The target is the BLUF domain-containing protein from Stenotrophomonas, and the binder is a nanobody.

Target sequence, numbered sequentially: MSLEAVVYTSRVSKRIDPQDLQALVSDAEAFNRAADVSGVLLFDGGRFLQYLEGPGEGVAQAYGRVRQASLHTGIAEIAKGVTGKRLFRHWPLKKFDVDSIVLGSIARADWSGFVQGNRRPGAVDHLLDAVNGRFNHA
Starting nanobody sequence, also numbered sequentially rather than by an antibody scheme: EVQLVESGGGQVETGGSLRLSCQASGSISKIKEYAWFRQRPGKEREFVATIMVSGGGTTYGSSVKGRFTISRDNAKSTVYLQMNSLKPEDTAVYYCYALEHGKVSWGQGTQVTVSS

Predicted structure:
Amino acid sequence: MSLEAVVYTSRVSKRIDPQDLQALVSDAEAFNRAADVSGVLLFDGGRFLQYLEGPGEGVAQAYGRVRQASLHTGIAEIAKGVTGKRLFRHWPLKKFDVDSIVLGSIARADWSGFVQGNRRPGAVDHLLDAVNGRFNHA
Amino acid sequence: EVQLVESGGGQVETGGSLRLSCQASGSISKIKEYAWFRQRPGKEREFVATIMVSGGGTTYGSSVKGRFTISRDNAKSTVYLQMNSLKPEDTAVYYCYALEHGKVSWGQGTQVTVSS
Repeated sequence: MSLEAVVYTSRVSKRIDPQDLQALVSDAEAFNRAADVSGVLLFDGGRFLQYLEGPGEGVAQAYGRVRQASLHTGIAEIAKGVTGKRLFRHWPLKKFDVDSIVLGSIARADWSGFVQGNRRPGAVDHLLDAVNGRFNHA
Repeated sequence: EVQLVESGGGQVETGGSLRLSCQASGSISKIKEYAWFRQRPGKEREFVATIMVSGGGTTYGSSVKGRFTISRDNAKSTVYLQMNSLKPEDTAVYYCYALEHGKVSWGQGTQVTVSS
């Protein structure tokens, strides 16, 4: 079965109560688990960036729920399409706090090769670096 | 605890209709949404339909839109799935789903079999 993915950014529509954000994330995680969707949510205090992947019906419903959520506005789809494999199969949704420079660099990276399952160094690598942990000096 | 019990499954011919019911009981006052999912033979579970408790908004999977209708009787704490124009591809175990504050409750499922 082919997998689909979508990446988008958005802006916080008003100051978020941390408990309300956590509840929305928990509800989204529960739905994504049921719909066989996996992904990550980056938050920099003012913006979100989300990557979702899974069966086409599940991704479409998960993304539709995002578009209806009142906590954010200005949803801008960066990339959408068929992908070759999951990046985050163990996380129905995992939230990461990042700084605005990191979120901006991921949003502006080259997503052009992503849709066809052809990975190049670029947006996907930036996303993976941000979620797999900090770069530490050795 | 929330308990969900499905009923109304069975065997029906192509083009026929069935109505599934899901009776909710227990601590149901905080449930935000109900849904139906299904698992076809040899396939992963897939979304079928959802209904929001507040406002009654509904959405449907693309393969069932126009043929299936989800509805709710609040007084009876029951969610329905009306399935019309059934096809062999609709053969599956159908599961009721309820969501409250990040917690999901599932029913045990009811078998629907659509014969040619």

None of these nanobodies has been made or tested; every structure, contact and effect on binding described here is a computer prediction.

## Candidate 1: E33D

What happens when Glu33, in the first binding loop (CDR1), is shortened to Asp? In the starting sequence, which is the first parent, Glu33 forms a salt bridge with the target's Arg65. The mutation keeps the negative charge but draws it one carbon closer to the backbone.

E33D is predicted to be strongly harmful, so the parent sequence stays as it is. The model no longer finds a placement on the target that it trusts, so no new contact can be read for Asp33. Since the charge is unchanged, the shorter reach may be what matters in this sequence, but the contacts cannot confirm it.

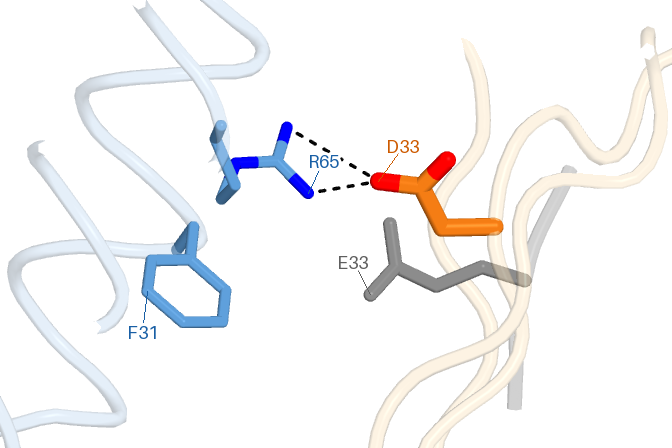
E33D in the binder, with the old side chain in gray, the new one in orange and the target's Phe31 and Arg65 in blue. The close-ups each come from a single predicted structure, whose polar contacts are dashed; some don't hold up in repeat predictions, and the text doesn't count them.

## Candidate 2: G102R

What does a long, charged side chain do at position 102? Gly102 sits in the third binding loop (CDR3), and its backbone hydrogen-bonds to the target's Asp27. Glycine has no side chain, whereas arginine has one of the largest, with a positive charge at its end.

The mutation is predicted to weaken binding severely, and the parent sequence is kept. The complex is no longer modelled with any certainty, so the fate of the backbone hydrogen bond is unknown. An arginine might have been expected to attract the acidic Asp27; the likelier story is that its bulk does not fit where glycine left space.

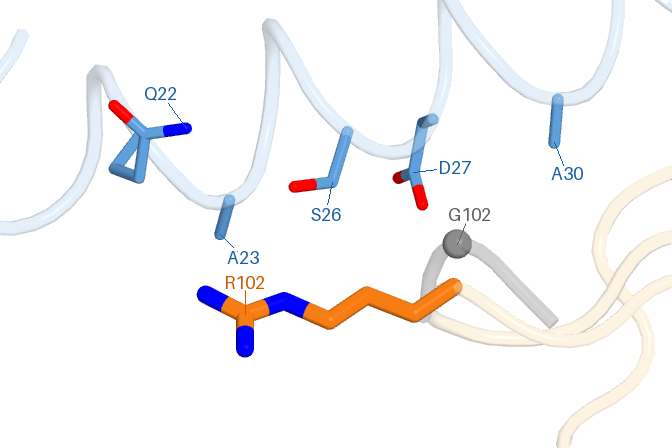
G102R in the binder, shown with the target's Gln22, Ala23, Ser26, Asp27 and Ala30.

## Candidate 3: K32Y/E33D/L99Y/V104A

What if four interface positions change together? Two are in CDR1: Lys32, which forms a salt bridge with the target's Asp27, and Glu33, which forms one with Arg65. Two are in CDR3: Leu99, which packs against Asp27, and Val104, which packs against Ala30. The candidate puts Tyr at 32, Asp at 33, Tyr at 99 and Ala at 104.

Compared with the parent sequence, the combination is predicted to be highly deleterious, and none of it is carried forward. No reliable pose emerges, so none of the four new side chains can be assigned a contact. The set removes a positive charge facing Asp27 and trims a nonpolar side chain facing Ala30, and either could plausibly hurt. Because the mutations came together, the loss cannot be pinned on any one of them.

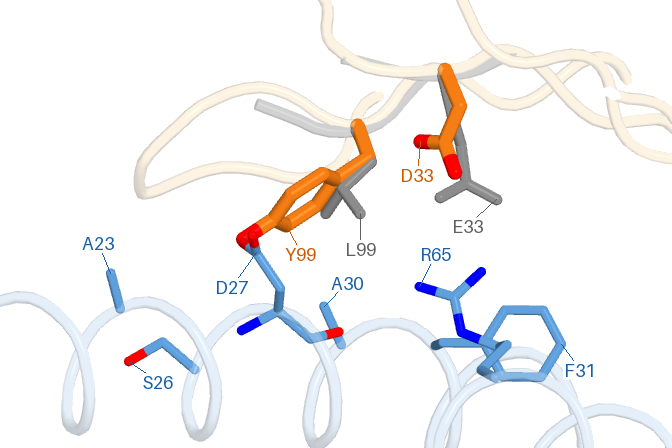
L99Y and E33D, with the variant laid onto the earlier design's pose, near the target's Ala23, Ser26, Asp27, Ala30, Phe31 and Arg65.

## Candidate 4: G102N

How does position 102 respond to a smaller, uncharged side chain? Gly102 is still in the parent sequence, its backbone hydrogen-bonded to the target's Asp27. Asparagine is polar, neutral and much shorter than arginine.

Binding is again predicted to weaken by a large margin, and Gly102 remains. The model offers no dependable view of how Asn102 would meet the target. Arginine and asparagine differ in size and charge, yet both fare badly here, which suggests that this spot has little tolerance for a side chain of any kind.

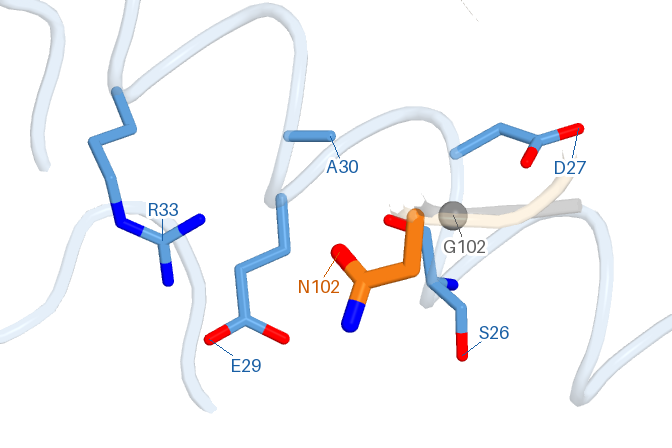
G102N in the binder, with the target's Ser26, Asp27, Glu29, Ala30 and Arg33.

## Candidate 5: K32Y

What does Lys32 contribute when it is tested alone? This CDR1 residue forms a salt bridge with the target's Asp27. Tyrosine replaces its flexible, positively charged chain with an aromatic ring that is normally neutral.

K32Y is predicted to be very harmful, and the parent sequence is unchanged. The predicted complex loses its certainty, leaving no contact to report for Tyr32. The probable reason is the missing positive charge: a tyrosine cannot form a salt bridge with an aspartate.

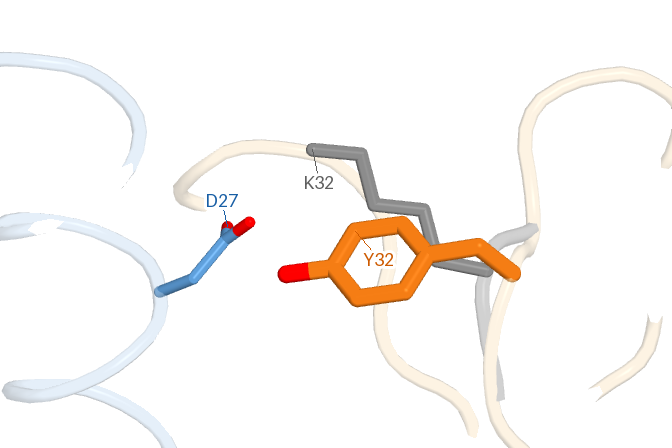
K32Y, with the variant laid onto the earlier design's pose, beside the target's Asp27.

## Candidate 6: T59S

What changes when Thr59 loses a methyl group? Thr59 lies in the second binding loop (CDR2) and hydrogen-bonds to the target's Gln61. Serine keeps the hydroxyl group in a smaller side chain.

The mutation is predicted to be helpful, by a clear but not dramatic margin, so Ser59 joins the parent sequence. The hydrogen bond to Gln61 is still there. That explains why the swap is tolerated, but not why it is an improvement; the listed contacts leave the gain unexplained.

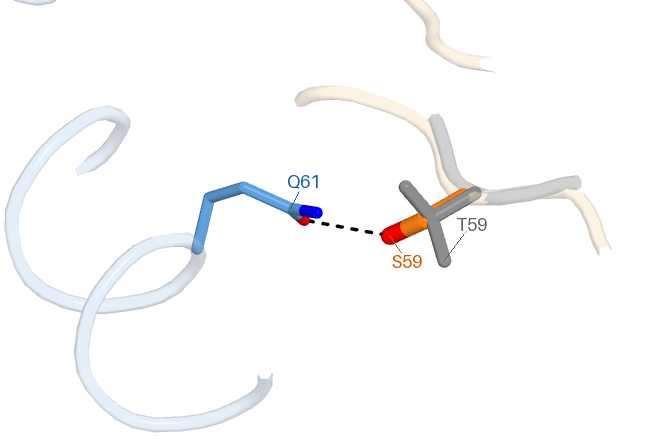
T59S in the binder, next to the target's Gln61.

## Candidate 7: E33Q

Is it the shape or the charge of Glu33 that counts? The parent sequence, now with Ser59, still has Glu33 in a salt bridge with the target's Arg65. Glutamine is nearly the same size and remains polar, but it is neutral.

This candidate is predicted to be markedly deleterious, and Glu33 stays. No convincing arrangement of the complex is produced. With size almost constant, the lost negative charge is the natural suspect, because a neutral glutamine cannot make a salt bridge with Arg65.

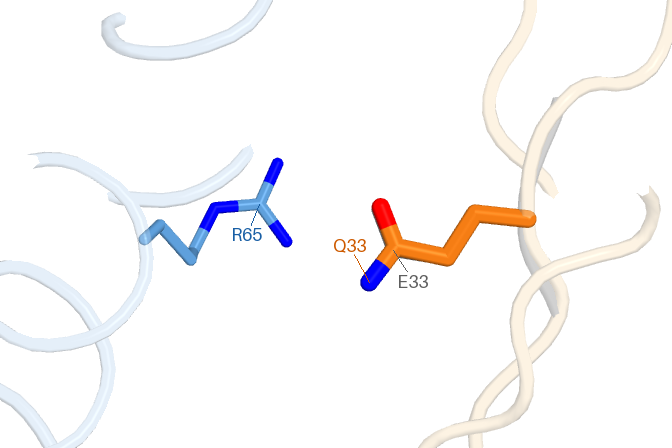
E33Q, with the variant laid onto the earlier design's pose, near the target's Arg65.

## Candidate 8: K103E

What does a charge reversal do at a position without a lasting contact? Lys103 is in CDR3, between Gly102 and Val104, but makes no steady contact with the target itself. Glutamate swaps its positive charge for a negative one.

K103E is predicted to strengthen binding to a clear degree, and Glu103 is carried forward alongside Ser59. The new residue makes no steady contact with the target either. The change in charge may act indirectly, but nothing in the contacts shows how.

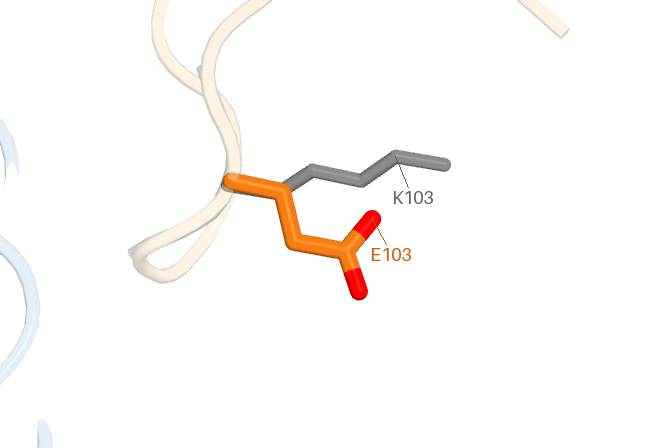
K103E in the binder, with no target residue close enough to be drawn.

## Candidate 9: E33D

Does the parent sequence, now carrying Ser59 and Glu103, respond differently to Asp at position 33? Glu33 is still paired with the target's Arg65, and the mutation is the same one-carbon shortening as in the first candidate.

The prediction is once more of much weaker binding, so Glu33 is retained. This time, however, the model does show Asp33, and it forms a salt bridge with Arg65. Keeping that contact is evidently not enough for a good result, and the contact list does not reveal what else is lost.

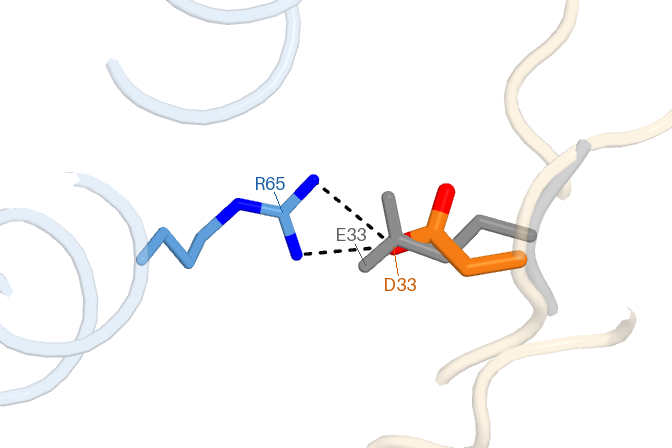
E33D in the binder, close to the target's Arg65.

## Candidate 10: Y97R

What if the aromatic residue at position 97 becomes a charged one? Tyr97 belongs to CDR3 and packs against the target's Ala34, a small nonpolar residue. Arginine is also long, but it carries a positive charge and no aromatic ring.

Y97R is predicted to be severely harmful, and Tyr97 remains in the parent sequence. The model cannot place the mutated nanobody with confidence. A charged side chain is probably a poor substitute for an aromatic one against a nonpolar patch.

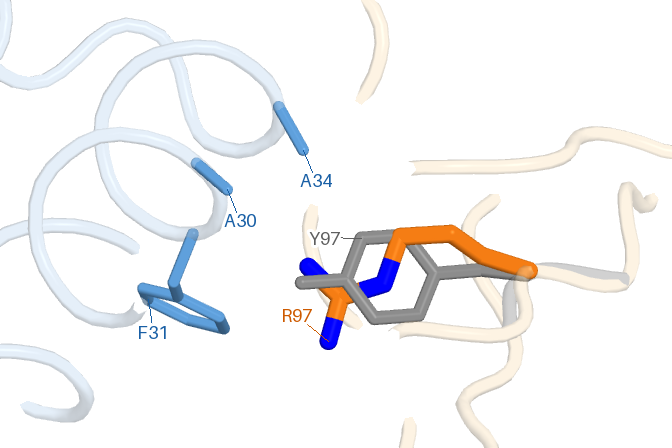
Y97R, with the variant laid onto the earlier design's pose, near the target's Ala30, Phe31 and Ala34.

## Candidate 11: K32D

How does position 32 behave when its charge is reversed rather than removed? Lys32 forms a salt bridge with the target's Asp27. An aspartate there would place a negative charge on the binder's side as well.

The mutation is predicted to weaken binding greatly, and Lys32 is kept. No trustworthy pose is available for Asp32. Two negative charges repel each other, which is the likely problem, and the result agrees with that of tyrosine: both replacements lack the positive charge.

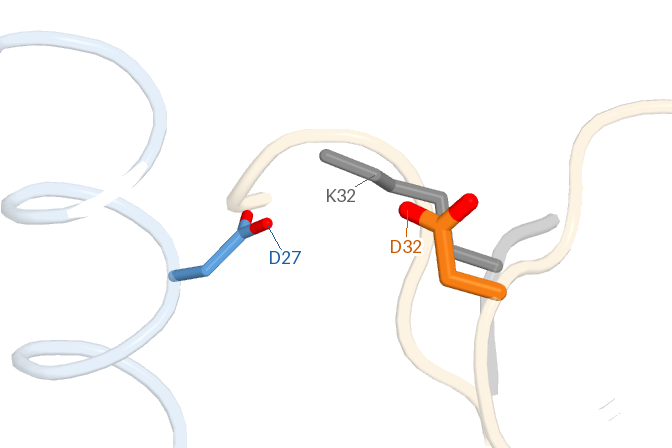
K32D in the binder, beside the target's Asp27.

## Candidate 12: E33D/M52F/E100K/H101D

What is the combined effect of four changes spread over all three binding loops? Glu33, in CDR1, holds its salt bridge with the target's Arg65. Met52, in CDR2, and Glu100, in CDR3, have no steady target contact, while His101, also in CDR3, makes only marginal contact with Asp27. They become Asp33, Phe52, Lys100 and Asp101.

Together they are predicted to be highly beneficial, a large step beyond the parent sequence, and all four are carried forward. Asp33 retains the salt bridge with Arg65, and Phe52 now packs against that same arginine. Lys100 still has no steady contact, and Asp101 meets Asp27 only marginally. Elsewhere, Lys32 adds packing against Asp27, Thr50 gains a hydrogen bond to Arg65, and Tyr97 also packs against Phe31. Phe52's larger aromatic surface may help, but the four mutations were not separated, so the credit belongs to the group.

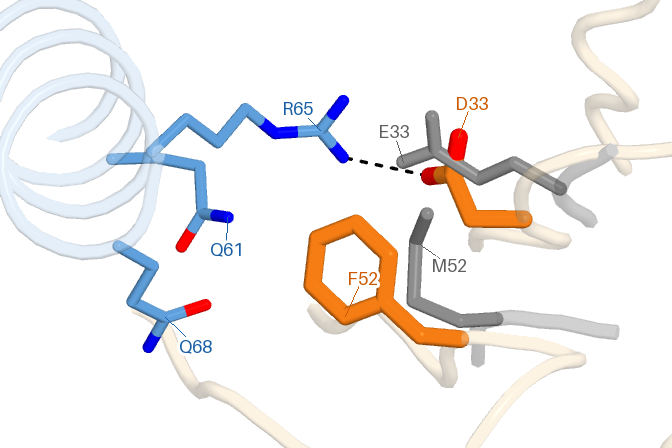
E33D and M52F in the binder, around the target's Gln61, Arg65 and Gln68.

## Candidate 13: S59F

What does a large aromatic ring do at position 59? In the new parent sequence, Ser59 of CDR2 hydrogen-bonds to the target's Gln61. Phenylalanine is far bulkier and has no hydroxyl group.

S59F is predicted to be strongly deleterious, so Ser59 stays. Phe59 does find partners, packing against Gln61 and Gly64, but the hydrogen bond to Gln61 is gone, as is the one from Thr50 to Arg65. The close approach of like charges between the binder's Glu44 and the target's Asp36 also disappears, without rescuing the result. Most likely, the added nonpolar packing does not make up for the lost polar contacts.

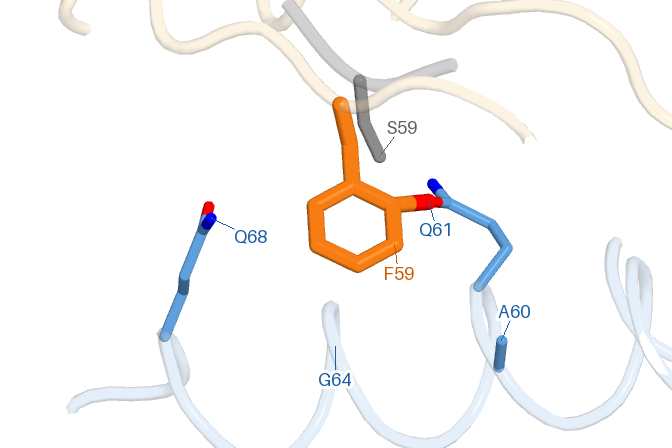
S59F in the binder, with the target's Ala60, Gln61, Gly64 and Gln68.

## Candidate 14: T50V/F52V/Y97R/L99R

And if two CDR2 and two CDR3 positions change at once? Thr50 hydrogen-bonds to the target's Arg65, and Phe52 packs against it. Tyr97 packs against Phe31 and Ala34, and Leu99 against Asp27. The candidate has Val at 50 and 52, and Arg at 97 and 99.

The set is predicted to be profoundly harmful, and the parent sequence is not altered. With no dependable pose, the new residues' contacts are unknown. Valine cannot supply the side-chain hydrogen bond that threonine can, nor the aromatic surface of phenylalanine, so losses around Arg65 are plausible. How much each mutation contributes remains open.

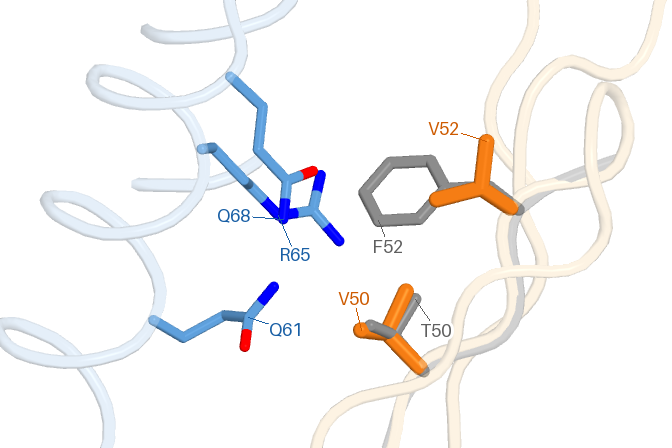
F52V and T50V, with the variant laid onto the earlier design's pose, near the target's Gln61, Arg65 and Gln68.

## Candidate 15: S59T

What does threonine do at position 59 in the current parent sequence? Ser59 hydrogen-bonds to the target's Gln61, and the mutation restores the methyl group present in the starting sequence.

S59T is predicted to be neutral, and the parent sequence keeps Ser59. Thr59 makes the same hydrogen bond to Gln61. Some contacts elsewhere drop out: Lys32 packing on Asp27, Phe37 packing on Phe31, and the backbone hydrogen bond from Ser63 to Glu57. The shared hydroxyl group probably explains why the two residues are so nearly interchangeable here.

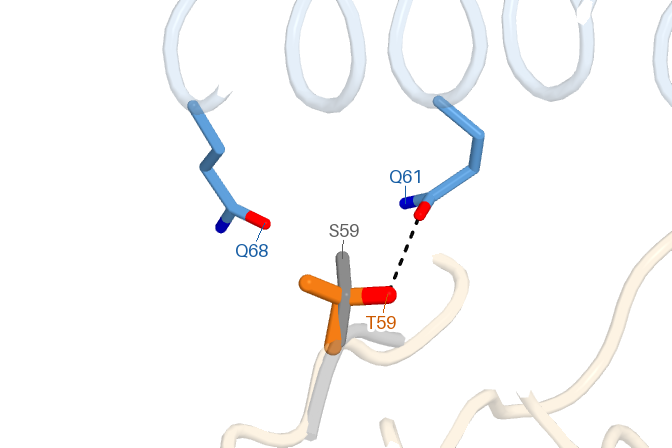
S59T in the binder, near the target's Gln61 and Gln68.

## The overall best

Which sequence comes out ahead? It is the one from candidate 12, which carries T59S/K103E/E33D/M52F/E100K/H101D relative to the start and is predicted to bind far better than the starting nanobody.

Best sequence: EVQLVESGGGQVETGGSLRLSCQASGSISKIKDYAWFRQRPGKEREFVATIFVSGGGTSYGSSVKGRFTISRDNAKSTVYLQMNSLKPEDTAVYYCYALKDGEVSWGQGTQVTVSS

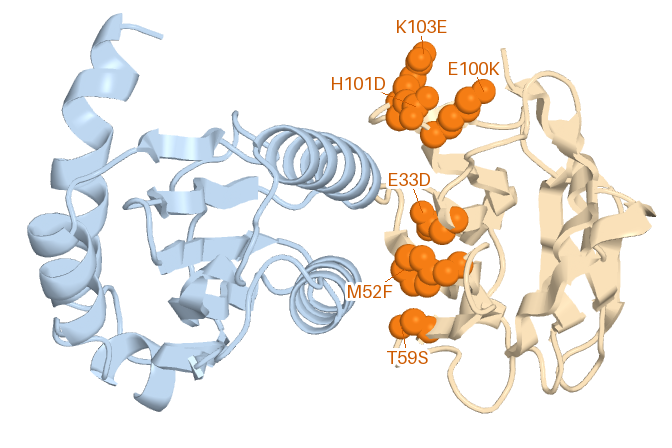
The whole final complex, with the target in pale blue, the binder in pale orange and the side chains that differ from the start as orange spheres.

## What this target wants from a binder

Which positions carry the interface, and what should each one offer? The predictions favor a positive charge at 32, facing the target's Asp27; neither tyrosine nor aspartate replaces lysine successfully. Position 33 calls for a negative charge facing Arg65. Glutamate serves in the earlier sequences, where aspartate alone does badly, yet aspartate works in the best design alongside M52F/E100K/H101D. The surrounding sequence therefore matters as much as the salt bridge.

What suits the second loop? A small side chain with a hydroxyl group is favored at 59, where serine and threonine both hydrogen-bond to Gln61 and phenylalanine fares poorly. Thr50 and Phe52 both engage Arg65 in the best design, though their individual value was never isolated.

And the third loop? Glycine is favored at 102, since both side chains tried there are predicted to be costly. An aromatic residue suits 97, against Phe31 and Ala34, and arginine is best avoided. Leu99 and Val104 also line the interface, but they were changed only in combinations, so their own tolerance is uncertain. Glutamate at 103 is favored over lysine for reasons the contacts do not show.

What about the framework? Phe37, Phe47 and Trp106 supply nonpolar packing against the Phe31, Ala34 and Ala35 region, while Ser62 and Ser63 hydrogen-bond to Glu57. None of these was varied, so keeping them is the cautious choice. Glu44 sits close to the like-charged Asp36, a possible weak point that no candidate tested directly.